Interviewer: The target is a bacterial 2'-5' RNA ligase family protein: MDQLSALACQSVMACTLPPHITLYSEPLDGAPDASQEQVIDRLQKLADCRQPVQLWPKAIEATRIYTQSLVLRFNTGARAELFPWFIQLRQRSASDCGYRLDPHLSLLYCQDTLERRQELAQRLPLPEGPLLFHRISAVTHPLTINGPADIAACFTIHTCSLS

The starting nanobody, numbered sequentially rather than by an antibody scheme: QVQLQESGGGLVQAGGSLRLSCAASGRISDSYVMGWFRQAPGKEREFVATVDWDRGRTVYADFVKGRFTLSRDNAKNMVYLQMNSLKPEDTAVYYCGAVDFDDDSEDGTNELYWGQGTQVTVSS

Predicted complex (target, then binder):
């Protein structure tokens, strides 16, 4: 089942996923106003009068999840910073399953063992200072992303710049 | 479960001030974000100000422009909104909201709680 997700992005790369934070995700079948035109209009309204998202790195972690093979976690305040975005997106969702806001940025996708991912995570330097996310995007993608073919199936409907 | 109760709304002249209070009953942990939202007739509910319960970081909507100040009292499970320099555009029902972002529920969703709302009316 394909998903419709709203992402906060650091840069624009057409047809690819830039480094991003997922703000909200819902099943495409259950998304209200899921026509491409309606998605674009909603994204533009959401972006109006909003500043770039600014988050401070806390730690790099390894997980067993392919899309979170190596992830960057963020300091306190990330949830308060993202909550206004999350709640506006959730208020318009018809989905009962909801999306759990879990601020993270995927650094790389790999299929190595958890042990090797953990070894790599220990060697990577934590970025200093805040990361800025200047754009928000609406993207469709497979519910399950287990490899590069699933990444290739992602499609950006629209991207808005934040002031 | 968390229950939220707002108070402090009323009628005030433009340029005046009001202080809204939100009392939370139940356990508020460090994983919560609480705050104020408002809804004018015919409009969607919009964000006003939020606070992270862990460290007290506050975020304000751009239209606030320094006129409103969010504060909290963790010992009393209270969140306040001091509203100064009120304008007729601020007329709305003001809701206290809370989200638990570190929810261990089996369904994996963030639980969202709303109060009943308190009316603020600003006259010219």
């Amino acid at each position: 089942m394909d998903q419709l997700s709203a992402l906060a992005c650091q840069s624009v790369m057409a047809c690819t996923l830039p480094p991003h934070i997922t703000l909200y995700s819902e099943p495409l079948d259950g998304a209200p106003d899921a026509s491409q035109e309606q998605v674009i209009d909603r994204l533009q309204k959401l972006a109006d009068c909003r500043q770039p998202v600014q988050l401070w790195p806390k730690a790099i972690e390894a997980t067993r999840i392919y899309t979170q093979s190596l992830v960057l976690r963020f300091n306190t305040g990330a949830r308060a910073e993202l909550f206004p975005w999350f709640i506006q997106l959730r208020q318009r969702s018809a989905s009962d399953c909801g999306y759990r806001l879990d601020p993270h940025l995927s650094l790389l996708y790999c299929q190595d063992t958890l042990e090797r991912r953990q070894e790599l995570a220990q060697r990577l330097p934590l970025p200093e200072g805040p990361l800025l996310f200047h754009r928000i995007s609406a993207v469709t993608h497979p519910l399950t992303i287990n490899g590069p073919a699933d990444i290739a199936a992602c499609f950006t409907i629209h991207t808005c710049s934040l002031s | 479960q968390v229950q939220l109760q707002e108070s402090g709304g009323g009628l005030v002249q433009a340029g005046g001030s009001l202080r809204l209070s939100c009392a939370a009953s139940g356990r508020i942990s460090d994983s919560y974000v609480m705050g104020w939202f408002r809804q004018a007739p015919g409009k969607e509910r919009e964000f006003v100000a939020t606070v992270d319960w862990d460290r007290g970081r506050t975020v304000y909507a751009d239209f606030v422009k320094g006129r409103f100040t969010l504060s909290r009292d963790n010992a009393k499970n209270m969140v306040y909104l001091q509203m100064n320099s009120l304008k007729p555009e601020d007329t709305a029902v003001y809701y206290c909201g809370a989200v638990d972002f570190d929810d261990d529920s089996e369904d994996g969703t963030n639980e969202l709680y709303w109060g009943q709302g308190t009316q603020v009316t600003v006259s010219s």

All structures and binding changes here are computational predictions, not observations.

Does the first candidate, S31V in the nanobody's CDR1, retain, exceed or fall short of the starting design's binding?

Designer: It is predicted to fall short. Ser31 only grazes the target's Arg79, and with valine there is no reliable binding pose. So light a contact doesn't explain the loss, though a branched, nonpolar side chain might disturb the loop.

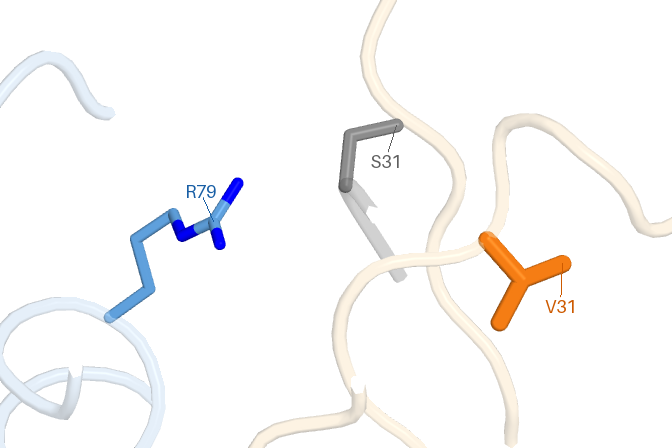
S31V near target Arg79, with the variant laid onto the earlier pose, the old side chain gray, the new one orange and target residues blue. Dashes in these pictures mark polar contacts in a single prediction; the text counts only contacts that most of the models share.

Interviewer: What is the expected outcome of R57G+V99I+G108L?

Designer: Probably unchanged binding. In CDR2, glycine gives up Arg57's contact with target Gly77 and its salt bridge to Glu81. In CDR3, Ile99 reaches target Phe86 as well as Phe83, while Leu108 merely skims the loop from Gly98 to Arg100. Gains and losses may cancel, but these mutations can't be separated. The starting design remains the baseline.

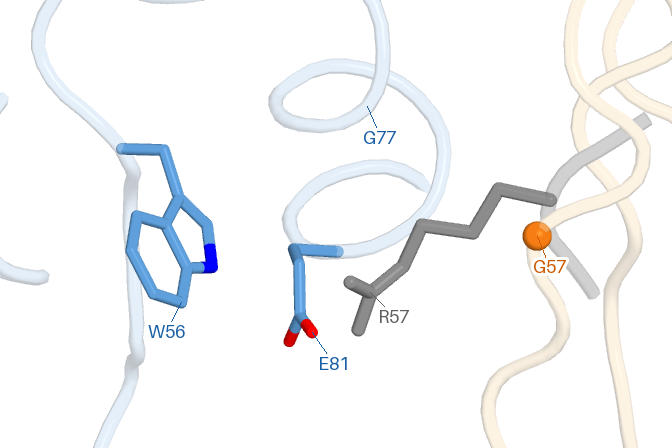
R57G with target Trp56, Gly77 and Glu81.

Interviewer: Will D52Y let the binder engage the target more strongly?

Designer: No, less strongly, by the prediction. Asp52 in CDR2 forms a salt bridge with target Arg79, and the tyrosine variant has no dependable pose. Removing the charge and adding a bulky ring beside the target helix could each be responsible.

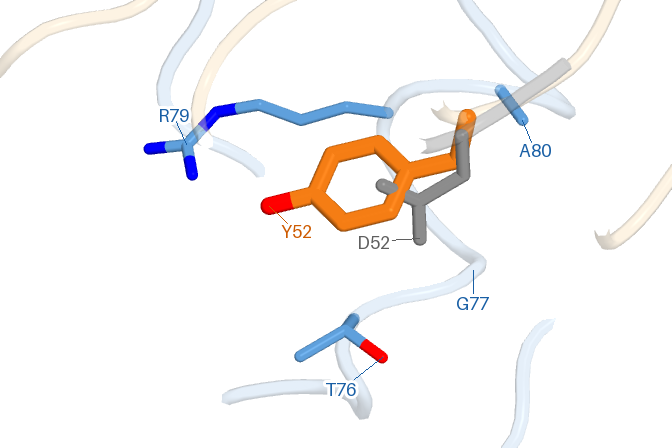
D52Y with target Thr76, Gly77, Arg79 and Ala80.

Interviewer: Does D54E+F101P+D102L reduce affinity?

Designer: Yes, predicted affinity falls, and the pose becomes uncertain. The binder's Asp54 and Asp102 are marginal contacts, but Phe101 in CDR3 nestles against target Arg79, Phe83, Phe86 and Leu101. Proline removes that ring and constrains the backbone, making it the likeliest cause, although no candidate isolates it.

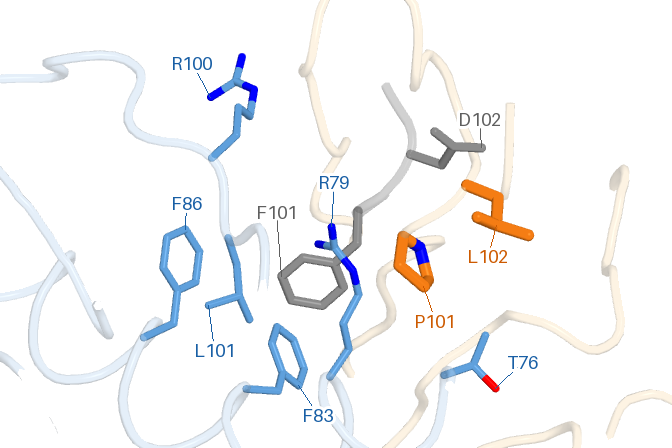
F101P and D102L with target Arg79, Phe83, Phe86, Arg100 and Leu101.

Interviewer: Does D54S retain, exceed or fall short of the baseline's binding?

Designer: It is expected to retain it. Asp54 in CDR2 only brushes target Thr76 and Arg79, and serine makes no lasting contact. The charge seems dispensable in this design, but nothing is gained, so Asp54 stays.

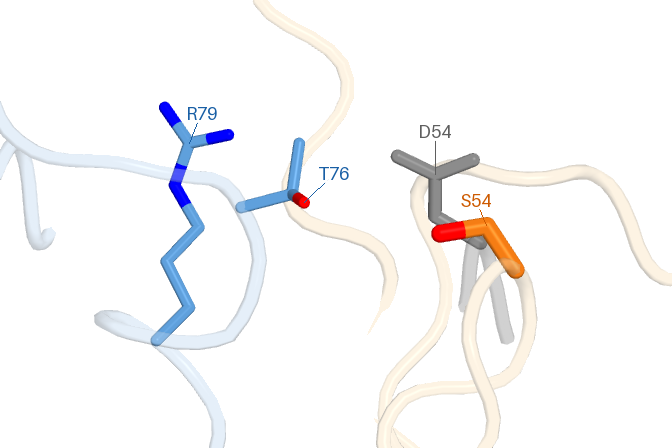
D54S with target Thr76 and Arg79.

Interviewer: What outcome is expected for T50L?

Designer: Probably no change in binding. Thr50 in CDR2 rests against target Phe83, and leucine extends to Pro84 too. A nonpolar side chain suits that surface, yet the added contact brings no clear benefit, and threonine is kept.

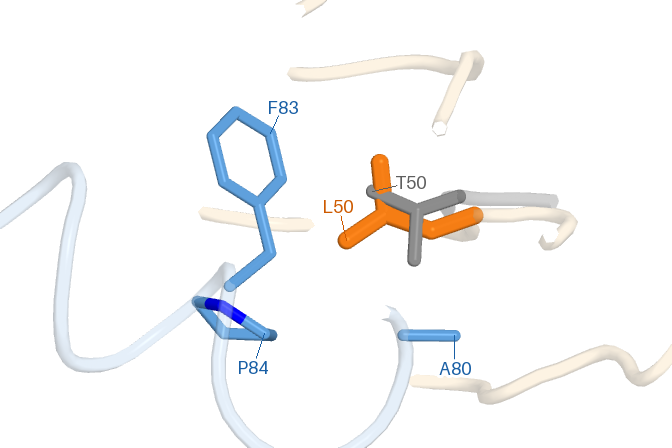
T50L with target Ala80, Phe83 and Pro84.

Interviewer: Will D102S make the binder hold more strongly?

Designer: No, the modelled strength is about the same. Asp102 in CDR3 hardly meets target Arg100, whereas Ser102 forms a backbone hydrogen bond with it. Elsewhere, the binder's Asp52, Arg57 and Asp62 pick up contacts. None of this shifts the outcome, so the baseline stands.

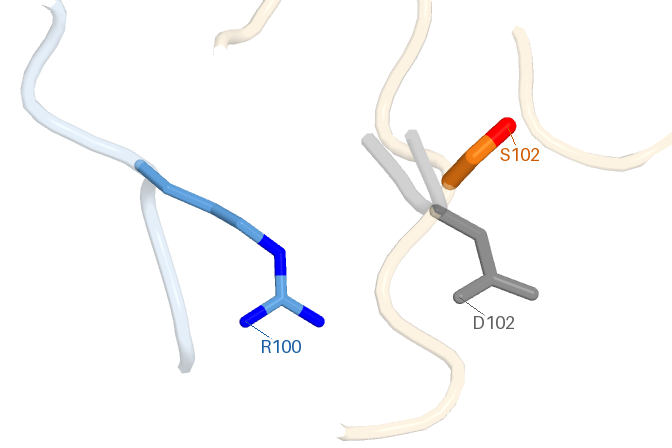
D102S with target Arg100.

Interviewer: Does R57H reduce affinity?

Designer: No, it raises predicted affinity by a large margin. Arg57 lies against target Gly77 and makes a salt bridge to Glu81. Histidine keeps the Gly77 contact, and both rests against Glu81 and hydrogen-bonds to it. A compact polar ring plausibly fits this part of the helix better than a long, flexible chain. Since glycine was also tolerated here, alongside other mutations, the salt bridge appears unnecessary. R57H becomes the baseline.

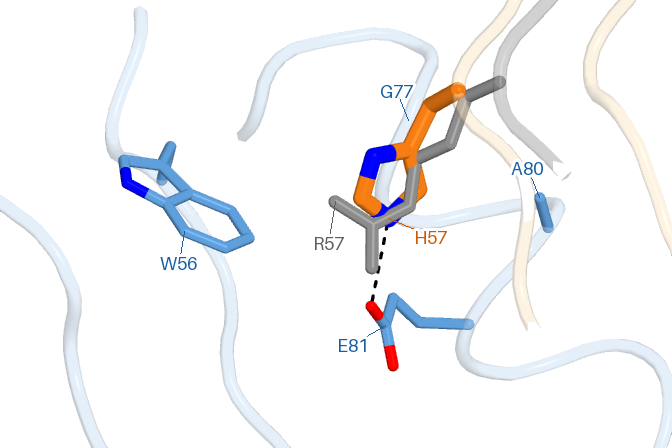
R57H with target Trp56, Gly77, Ala80 and Glu81.

Interviewer: How does R55E+E106D+T109P compare with that baseline?

Designer: It is predicted to bind better. In CDR2, Arg55 leans on target Asn75, while Glu55 sits against Thr76 and hydrogen-bonds to it. In CDR3, neither acid at 106 holds a steady contact, and Pro109 meets target Gly98 as threonine did. The binder's His57 also gains contact with target Trp56, and its Asn110 with Phe86. The new hydrogen bond or a stiffer CDR3 could help, but the credit can't be assigned. All three are carried forward.

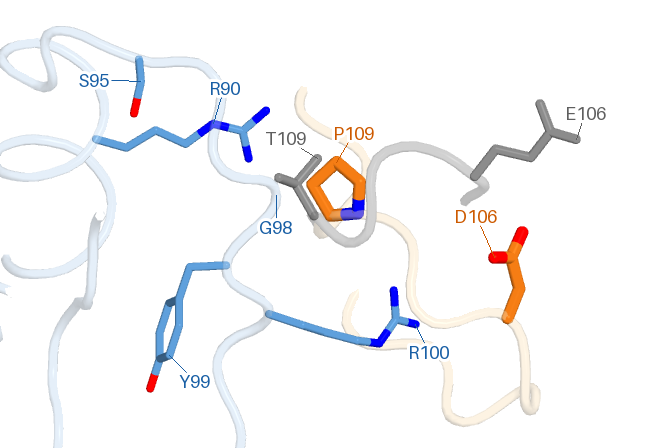
T109P and E106D with target Arg90, Gly98, Tyr99 and Arg100.

Interviewer: What do you expect from V99L?

Designer: Probably improved binding. Val99 in CDR3 touches target Phe83, and the longer leucine reaches Phe86 as well, presumably filling the space by those rings better. The binder's Asp30 gains a backbone hydrogen bond to target Arg79, and Thr50 meets Ala80. In exchange, its Asp54 loses a hydrogen bond to target Thr76, and Asn110 loses its contacts with Phe86 and Arg90. Leu99 joins the baseline.

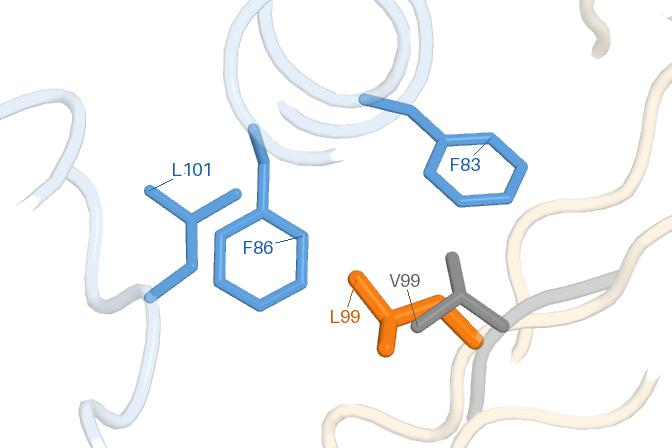
V99L with target Phe83, Phe86 and Leu101.

Interviewer: Will D107S+G108E+L112E, all in CDR3, strengthen engagement?

Designer: No, it should bind about as strongly. Ser107 drops a faint contact with target Arg100, and Glu108 keeps glycine's backbone hydrogen bond to that residue. Leu112 lies against target Phe83, Ile87 and Arg90, and glutamate trades all that for a salt bridge with Arg90. The set isn't adopted.

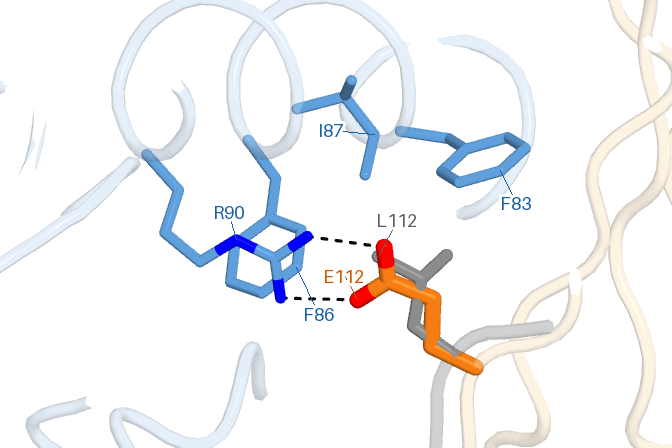
L112E with target Phe83, Phe86, Ile87 and Arg90.

Interviewer: Does L112E alone reduce affinity?

Designer: No, it leaves predicted affinity as is. The same salt bridge replaces the same nonpolar contacts, while the binder's Phe37 picks up target Pro84. Position 112 sits where a hydrophobic patch meets a positive charge, which may be why either chemistry serves. Leucine stays.

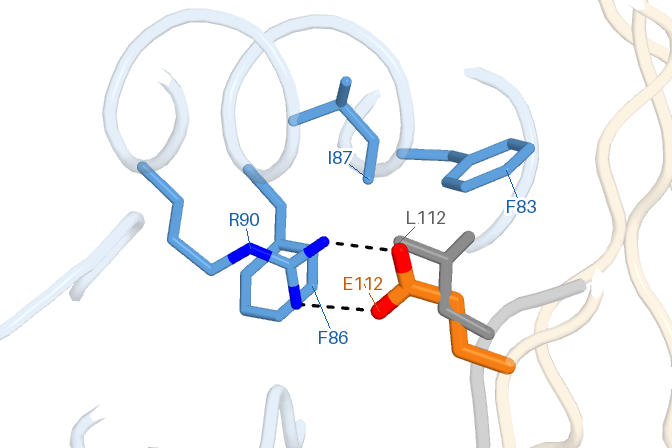
L112E with target Phe83, Phe86, Ile87 and Arg90.

Interviewer: Does T58K retain, exceed or fall short of the baseline's binding?

Designer: It retains it, in the prediction. Although this CDR2 position lies between the binder's His57 and Val59, which both touch the target, neither threonine nor lysine makes a steady contact. The added charge seems to have no partner, and it isn't kept.

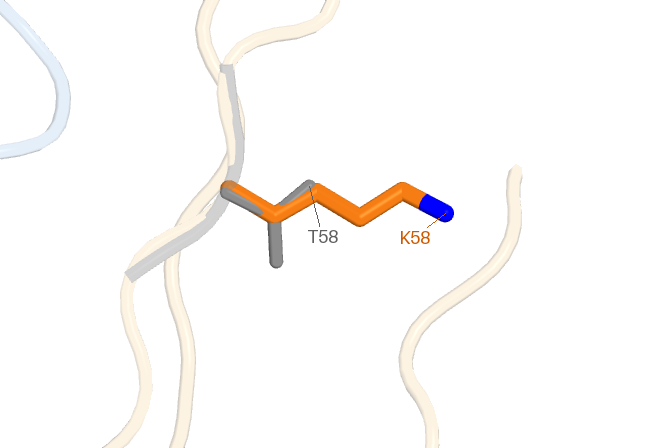
T58K, with no target residue close enough to be drawn.

Interviewer: What is the expected outcome of G108E by itself?

Designer: Probably unchanged binding. Gly108 makes a backbone hydrogen bond with target Arg100, and this time glutamate only grazes that residue. Opposite charges might look like a natural pair, but no salt bridge appears in either candidate carrying Glu108. Glycine remains.

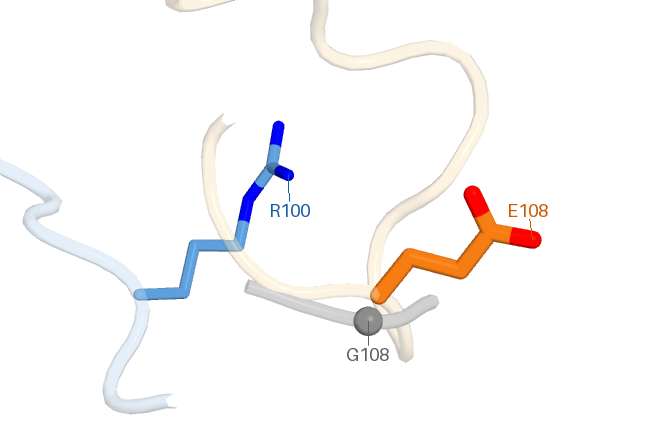
G108E with target Arg100.

Interviewer: Will G97S+L99I+G108N let the binder engage more strongly?

Designer: No, it is modelled as binding less strongly. Of these CDR3 residues, Ser97 brushes target Phe83 as glycine did, Ile99 touches the same Phe83 and Phe86 as leucine, and Asn108 loses the backbone hydrogen bond to Arg100. The binder's Asp30, Arg45 and Thr50 also lose contacts, although Asn110 regains its bond to target Arg90.

G108E lost the Arg100 bond without a penalty, so that alone is an unlikely explanation. Isoleucine's branching or crowding at 97 might shift the fit, but neither is isolated, and Ile99 appeared earlier in a neutral candidate. The baseline holds.

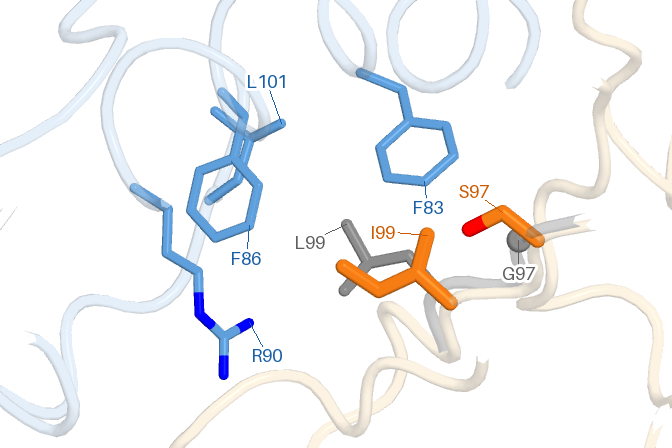
L99I and G97S with target Phe83, Phe86, Arg90 and Leu101.

Interviewer: Does D106E reduce affinity?

Designer: No, computed affinity stays about level. This restores the original CDR3 glutamate, and both acids make only glancing contact with target Arg100. That suggests the earlier gain from R55E+E106D+T109P owes more to R55E, T109P or both. Asp106 is retained.

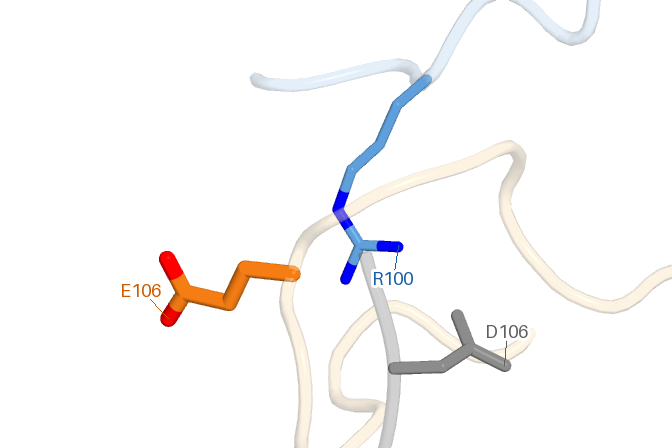
D106E with target Arg100, the old binder laid onto the new pose.

Interviewer: Which design comes out best overall?

Designer: The one carrying R55E+R57H+V99L+E106D+T109P. It is predicted to bind far better than the start, with a confidently modelled interface.

Its sequence is: QVQLQESGGGLVQAGGSLRLSCAASGRISDSYVMGWFRQAPGKEREFVATVDWDEGHTVYADFVKGRFTLSRDNAKNMVYLQMNSLKPEDTAVYYCGALDFDDDSDDGPNELYWGQGTQVTVSS

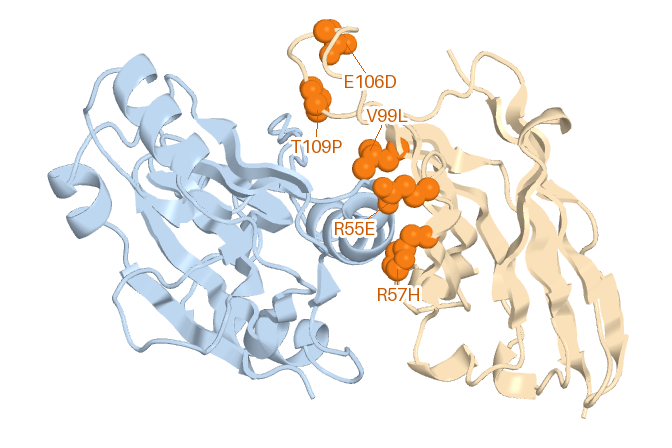
The whole final complex, with the target pale blue, the binder pale orange and side chains that differ from the start as orange spheres.

Interviewer: What does this target want from a binder?

Designer: The predictions favor nonpolar cover over the helical face formed by target Ala80, Phe83, Pro84, Phe86 and Ile87. The binder supplies it through Val33, Leu99, Leu112 and the framework's Phe37, Phe47 and Trp114, with Phe101 alongside against target Arg79, Leu101 and Pro103. At 99, leucine does better than valine.

Around that patch, they favor well-fitted polar groups. The clearest is His57, against target Trp56, Gly77 and Glu81. The binder's Asp52 and Glu55 sit by target Thr76, and Pro109 and Asn110 follow the loop from Gly98 to Leu101. Glu55 and Pro109 are supported only as part of a set. The binder's Glu44 pairs with target Arg92, though it was never varied.

They argue against valine at 31 and tyrosine at 52, and, less specifically, against the combinations that put proline at 101 or serine at 97 with isoleucine at 99. The substitutions tried singly at binder positions 50, 54, 58, 102, 106, 108 and 112 make little difference, so an extra contact or salt bridge is not in itself enough to improve predicted binding.